# A minibinder for a Maribacter MerR family protein

The target is a MerR HTH family regulatory protein from Maribacter.

Target sequence: MNSENYIQIEVYCQQTQTPIEFIKDLLEFDMIEVQQIENKIYVEPHYIVEIERIYRLRKDLGINMEGIDTLNHMIKKVNRLEQELKLLRDRLTIYEH

Starting binder sequence: SEQEAFLNFLEDLAVLLRKFYRQLEDSGAPDNPDVIEAALKDFRKGFEKALEKYKKQAGLKVSDRSAEDLYELIKDQMLS

The two are predicted to dock like this:
């Protein structure tokens, strides 16, 4: 059951020897979404892939969490601005006939 | 510095992203899978050049695995 098979973060960290502080950093920078049920924290399985990807990037590229956060925000900002430009250009086309 | 190298990489990346979105818009068919694939192919080439510049300027050794991880992270944001 894909979307109903949440993973408990504390169990994941113990099983994989992933520092819980790394998970806290991801939450602080809004890089993952969690659900809190009865004072325990769960994630959807697809976030595990993202957690492991970011962990490898931090280790291998030496990019800190602020750098990854800046990268993600820049990409989102460019995407948003390009979408706004498209909408404005579409509006002008309507007035041209 | 390493910070300067990273900022140069972000500037290169921003240029590549703008080209990608403009290529889709200029095609007149931005939802066409073939158009998207062609634009991603061009983006990938530019990304590889930008990453190589960053590696040299920052004095980093980046594995093929980590280069792919970075590309996939960026691509996921581009297409979301």
């Amino acid at each position: 059951m894909n979307s109903e098979n949440y993973i408990q973060i504390e169990v994941y960290c113990q099983q994989t020897q992933t520092p819980i502080e790394f998970i806290k950093d991801l939450l602080e920078f809004d890089m993952i979404e969690v659900q809190q049920i009865e004072n325990k924290i769960y994630v959807e399985p697809h976030y595990i892939v993202e957690i492991e990807r970011i962990y490898r990037l931090r280790k291998d590229l030496g990019i800190n969490m602020e750098g990854i956060d800046t990268l993600n925000h820049m990409i989102k900002k460019v995407n948003r601005l390009e979408q706004e430009l498209k909408l404005l250009r579409d509006r002008l086309t309507i007035y041209e006939h | 510095s390493e910070q300067e190298a990273f900022l140069n990489f972000l500037e290169d990346l921003a240029v590549l992203l703008r080209k990608f979105y403009r290529q889709l818009e200029d095609s007149g068919a931005p939802d066409n899978p073939d158009v998207i694939e062609a634009a991603l192919k061009d983006f990938r080439k530019g990304f590889e050049k930008a990453l190589e510049k960053y590696k040299k300027q920052a004095g980093l050794k980046v594995s093929d695995r980590s280069a792919e991880d970075l590309y996939e992270l960026i691509k996921d944001q581009m297409l979301s």

All structures described here, and the effects of all sequence changes, are computed predictions rather than measurements.

## Position 6 and the middle of helix 3

The predicted outcome of Phe6His, in helix 1 of the binder, is a loss of binding relative to the starting design. Phe6 rests against Ile63 and Gly67 of the target, where glycine's lack of a side chain leaves room for a ring. With histidine, the binder cannot be placed reliably on the target. A smaller, more polar ring probably suits this nonpolar patch less well, and the starting design remains the current lead.

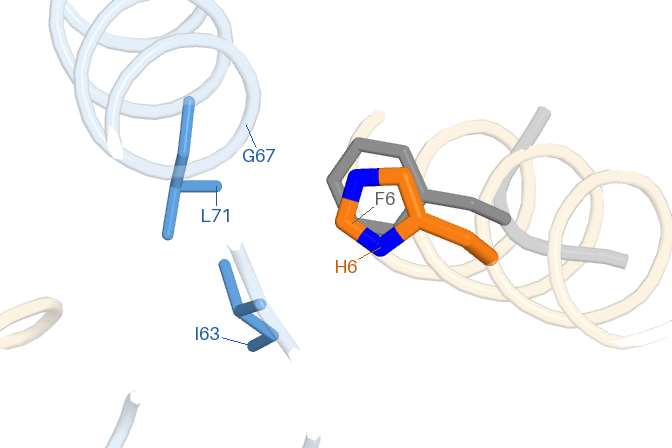
Phe6His beside target Ile63, Gly67 and Leu71, with the old side chain in gray, the new one in orange and target residues in blue. Here and below, any dashes link polar atoms that lie close in one sampled model; the text counts only contacts that most of the models share.

Modelling indicates that Glu72Pro greatly weakens the interface. Glu72, in helix 3, only grazes target Arg53, so the lost side chain is an unlikely explanation. Proline lacks the amide hydrogen needed for helical hydrogen bonding and may distort the helix, although the modelled complex is too uncertain to show this.

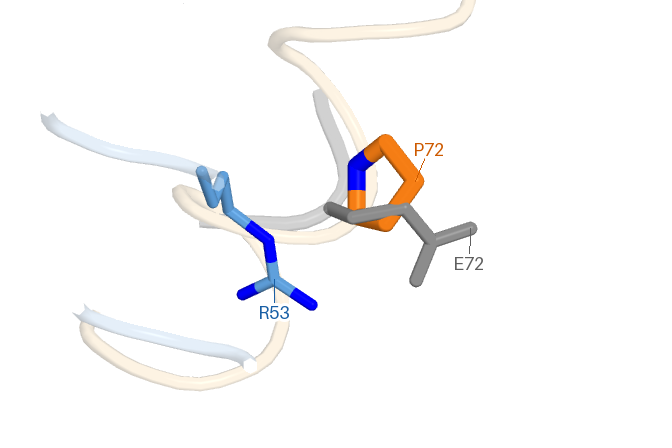
Glu72Pro near target Arg53, with the variant laid onto the earlier design's pose.

The predicted affinity of the Leu73Gly variant is lower than that of the current lead. Leu73 lightly touches target Arg53, Leu57, Leu71 and Asn72, and the glycine variant has no dependable binding geometry. Glycine may both leave a cavity and loosen helix 3.

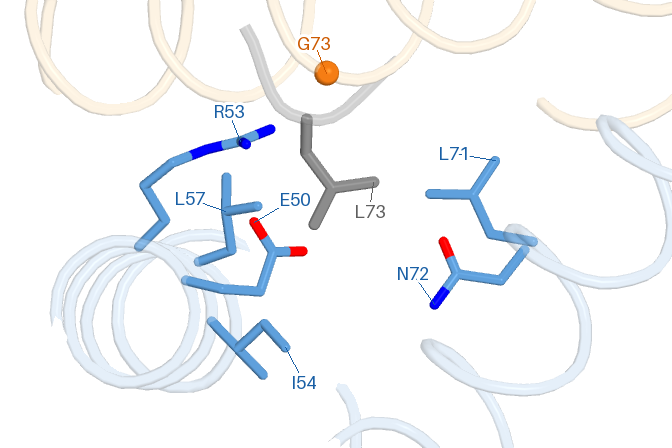
Leu73Gly among target Glu50, Arg53, Ile54, Leu57, Leu71 and Asn72.

If Phe6Gln is introduced, the current lead is expected to remain the better binder by far. Again, no trustworthy arrangement replaces the packing of Phe6 on target Ile63 and Gly67. Together with the histidine variant, this suggests that position 6 needs a large hydrophobic surface, which flexible, polar glutamine cannot offer.

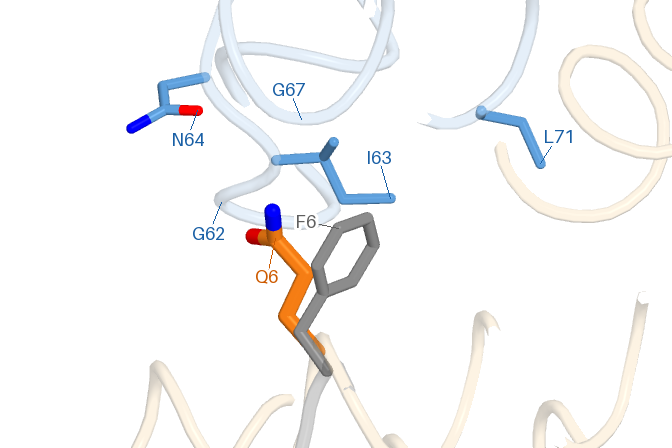
Phe6Gln beside target Gly62, Ile63, Asn64, Gly67 and Leu71.

## The start of helix 3 and the middle of helix 1

The Arg65Ser variant, built from the current lead, is predicted to bind neither more strongly nor more weakly. Arg65 lies against target Arg56, bringing two positive charges together, whereas serine makes no persistent contact. Lost packing and relieved repulsion may cancel. The replacement is not kept.

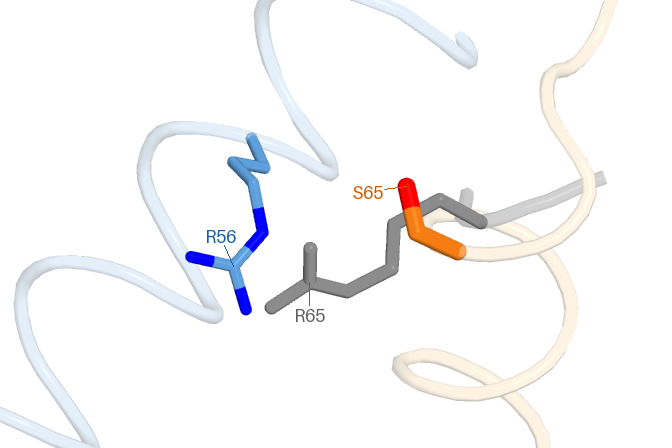
Arg65Ser next to target Arg56.

The computed outcome of Leu17Val is no real change in binding. Leu17 meets target Met74, Ile75 and Val78, and the shorter valine retains the latter two. Meanwhile, binder Ala14 takes over from Leu13 in packing against target Met74. This hydrophobic stretch seems able to accommodate a smaller nonpolar residue, but the lead keeps leucine.

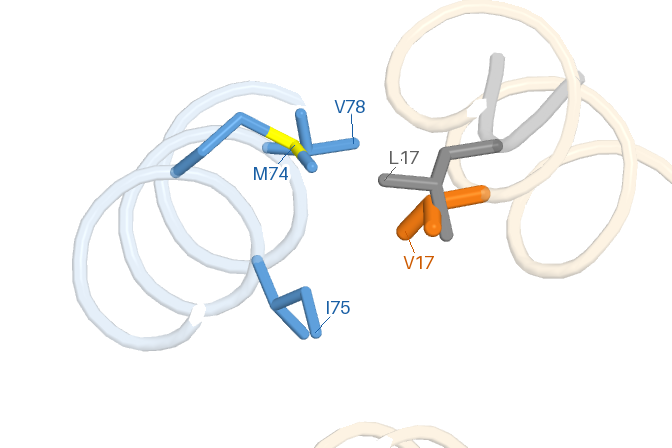
Leu17Val facing target Met74, Ile75 and Val78.

According to the model, Asp69Tyr weakens the interface. Asp69 forms a salt bridge with target Arg56 and lies against target Arg53 and Leu57, while the tyrosine variant's placement is uncertain. A small acid complements these arginines, and a bulky neutral ring probably forfeits that advantage.

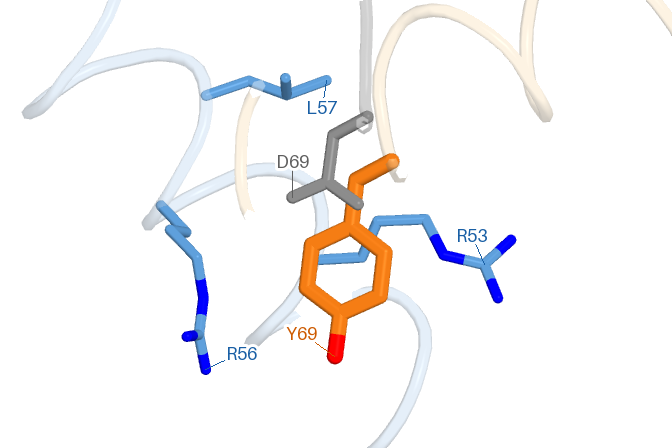
Asp69Tyr beside target Arg53, Arg56 and Leu57.

The Arg18His variant appears to have about the same predicted affinity as the current lead. Arg18 only brushes target Val78 and Glu82, whereas histidine hydrogen-bonds to that glutamate. The new bond brings no evident benefit, perhaps because water competes for the same groups, and Arg18 stays.

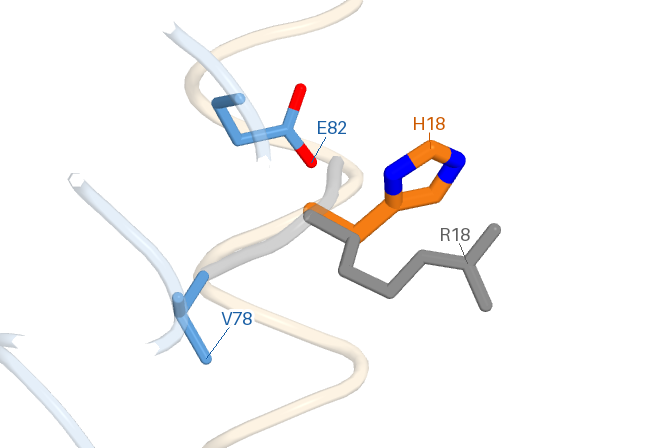
Arg18His near target Val78 and Glu82.

## The ends of helices 1 and 3

If Glu25Tyr is introduced, the current lead is expected to be outperformed by a wide margin. Glu25 forms a salt bridge with target Arg89. Tyrosine instead hydrogen-bonds to target Asn79 and lies along Glu82, Gln83 and Lys86. Binder Asp26 now pairs with target Arg89 and binder Arg18 settles against target Glu82, although binder Leu13 leaves target Met74.

Long polar side chains have nonpolar stems on which a ring can rest. The gain plausibly comes from adding this packing and a hydrogen bond while a neighbor takes over the salt bridge. This variant becomes the current lead.

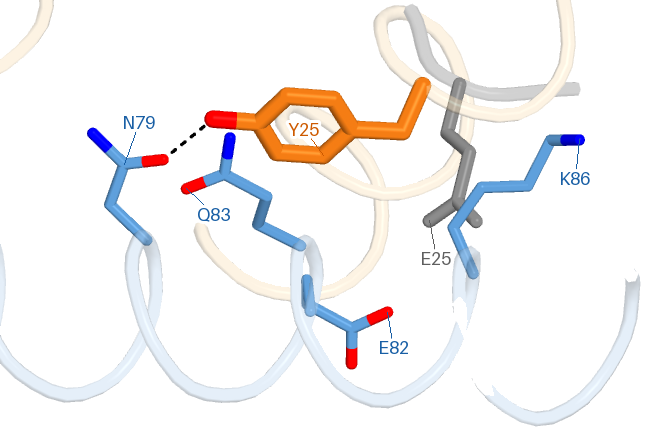
Glu25Tyr with target Asn79, Glu82, Gln83 and Lys86, the old binder laid onto the new pose.

Built from this new lead, the Met78Ile variant is predicted to be the weaker binder. Both side chains make only glancing contact with target Ile75, so the contacts do not explain the loss. Met78 is retained.

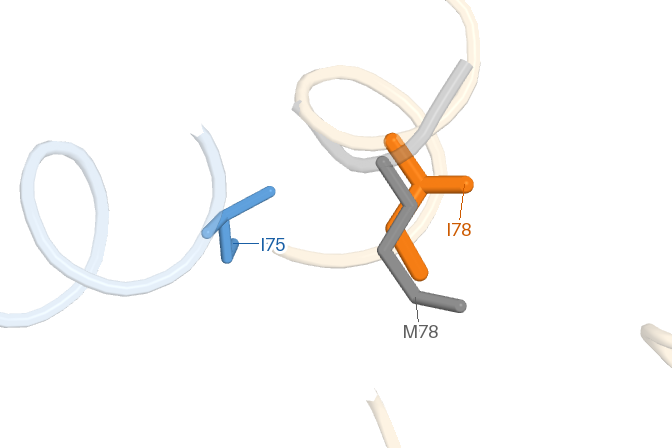
Met78Ile near target Ile75.

The predicted outcome of Phe6Trp is a gain in binding. Tryptophan preserves the contacts with target Ile63 and Gly67 and also reaches Leu71. Elsewhere, binder Leu13, Glu72 and Leu73 gain packing on target Met74, Arg53 and Ile54, respectively. Binder Tyr54 loses a hydrogen bond to the backbone of target Leu61, and binder Leu70 parts from target Leu61 and Ile63.

The larger ring probably covers the nonpolar patch more fully, consistent with the losses for histidine and glutamine. Trp6 joins Tyr25 in the current lead.

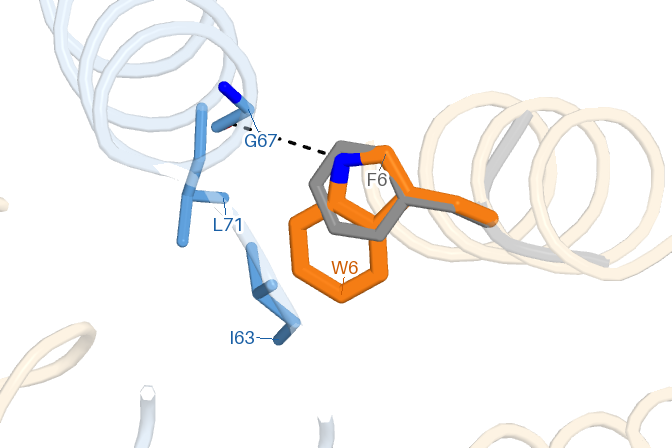
Phe6Trp beside target Ile63, Gly67 and Leu71.

Modelling suggests that Tyr25Gln weakens the interface. Glutamine still touches target Lys86 and hydrogen-bonds to Arg89 and the backbone of Glu82, but gives up tyrosine's bond to Asn79 and its packing on Glu82 and Gln83. Among several shifts elsewhere, binder Asp26 loses its salt bridge with target Arg89. Since glutamate and glutamine both trail tyrosine, polar bonds alone seem a poor substitute for the ring.

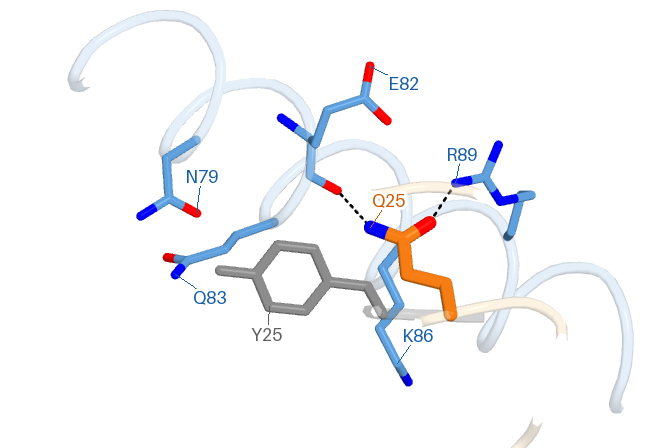
Tyr25Gln with target Asn79, Glu82, Gln83, Lys86 and Arg89.

## Helix 2 and its neighboring helices

The computed affinity of the Leu51Phe variant is higher than that of the current lead. Leu51, in helix 2, has no lasting contact with the target. Phenylalanine reaches target Leu61, and binder Val62 gains contact with target Asp60. The longer hydrophobic side chain likely spans a gap that leucine cannot. Phe51 is carried forward with Trp6 and Tyr25.

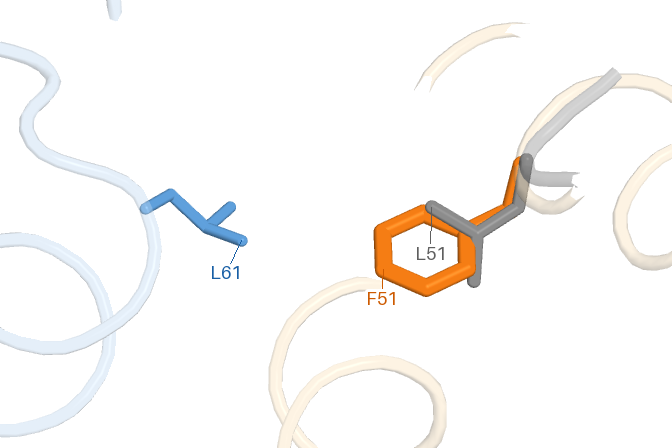
Leu51Phe near target Leu61.

With Arg65Asn, the current lead is expected to be roughly matched. In this lead, Arg65 forms a salt bridge with target Asp60 while still lying against the like-charged target Arg56. Asparagine maintains neither contact. As with serine, attraction and repulsion may disappear together, and the lead is unchanged.

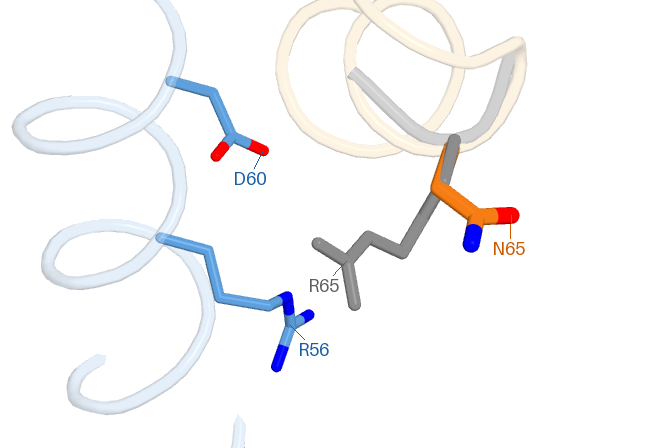
Arg65Asn near target Arg56 and Asp60.

The Ile74Phe variant, made from the current lead, is predicted to be a much weaker binder. Either residue sits against target Leu71 and Ile75, but the surrounding contacts shift. Binder Trp6 loses its packing and backbone hydrogen bond with target Gly67, and binder Leu10 leaves target Met74. New contacts, including a salt bridge from binder Asp69 to target Arg53, evidently do not compensate. The ring may be too bulky for this site and displace helix 1.

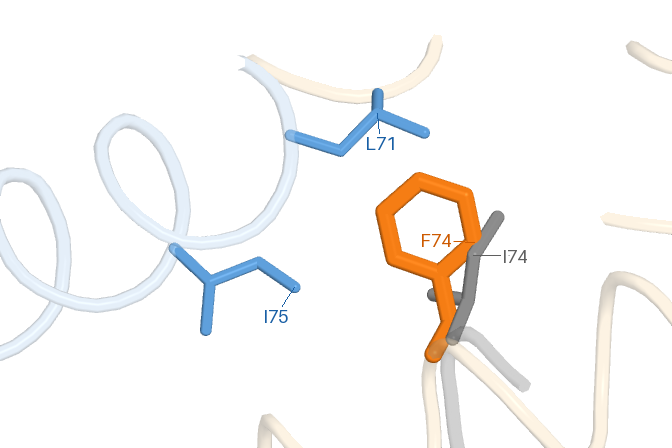
Ile74Phe facing target Leu71 and Ile75.

The modelled outcome of Arg22Tyr is essentially unchanged binding. Arg22 only skims target Glu82 and Arg89. Tyrosine rests on that arginine, but binder Asp26 loses its salt bridge to it. One interaction seems to be traded for another, and Arg22 stays.

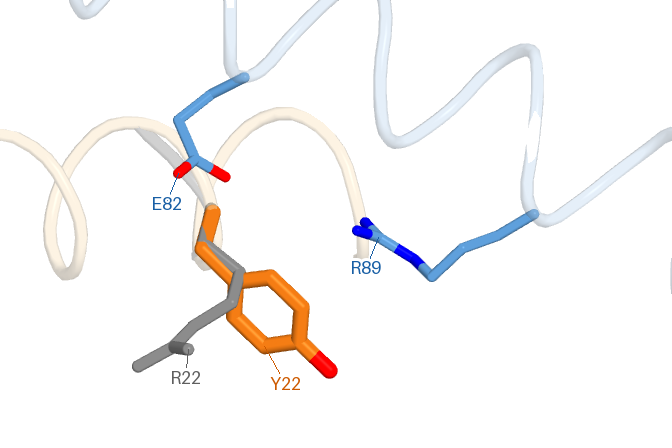
Arg22Tyr near target Glu82 and Arg89.

The model indicates that Phe51Ser weakens the interface. Serine does not maintain the contact with target Leu61. Binder Trp6 and Leu10 also lose their hold on target Gly67 and Leu71, respectively, although binder Tyr21 gains target Ile75 and binder Ser66 gains target Leu61. Like leucine, serine is probably too short for this position, so Phe51 remains.

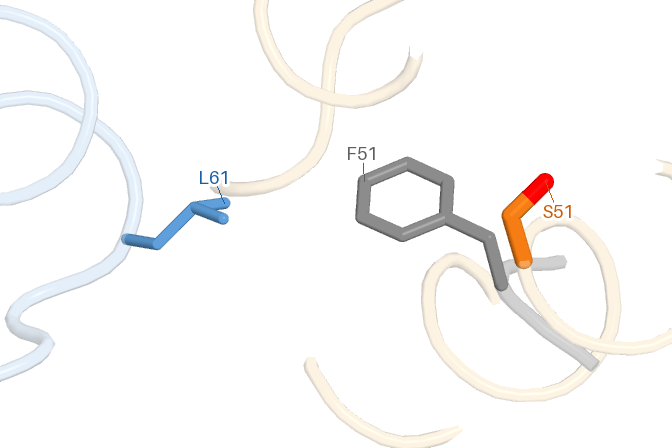
Phe51Ser near target Leu61.

## The whole interface

The best design combines Phe6Trp, Glu25Tyr and Leu51Phe. It is predicted to bind far better than the starting design, and its interface is modelled with confidence.

Final binder sequence: SEQEAWLNFLEDLAVLLRKFYRQLYDSGAPDNPDVIEAALKDFRKGFEKAFEKYKKQAGLKVSDRSAEDLYELIKDQMLS

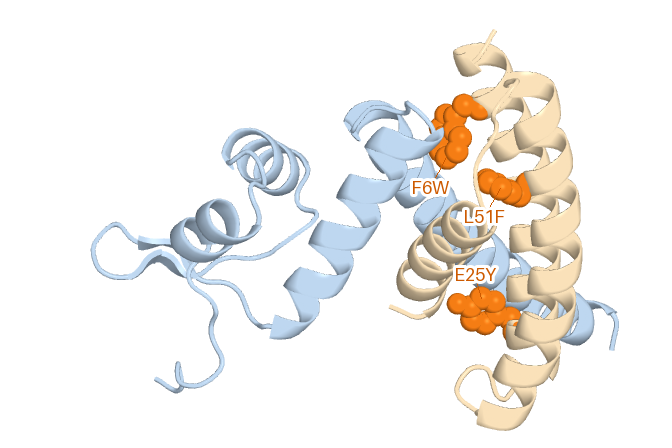
The final complex, with the target in pale blue, the binder in pale orange and the side chains that differ from the start as orange spheres.

The predictions favor a binder that covers the target's hydrophobic surface with side chains of fitting size. This means a large aromatic residue at position 6 against target Ile63, Gly67 and Leu71, and phenylalanine at position 51 to reach target Leu61. Binder Leu10, Leu17, Leu73 and Ile74 supply aliphatic packing, with valine tolerated at position 17.

In the polar regions, the predictions favor tyrosine at position 25, lying along the target helix from Asn79 to Lys86, and aspartate at position 69 beside target Arg56. Binder Asp26 and Asp76 pair with target Arg89 and Arg53, though neither is varied here. Binder positions 18, 22 and 65 tolerate the replacements tried.

The changes predicted to cost binding, and so best avoided, are smaller polar residues at binder positions 6, 25 and 51, proline at 72, glycine at 73, isoleucine at 78, and a bulky ring in place of Asp69 or Ile74.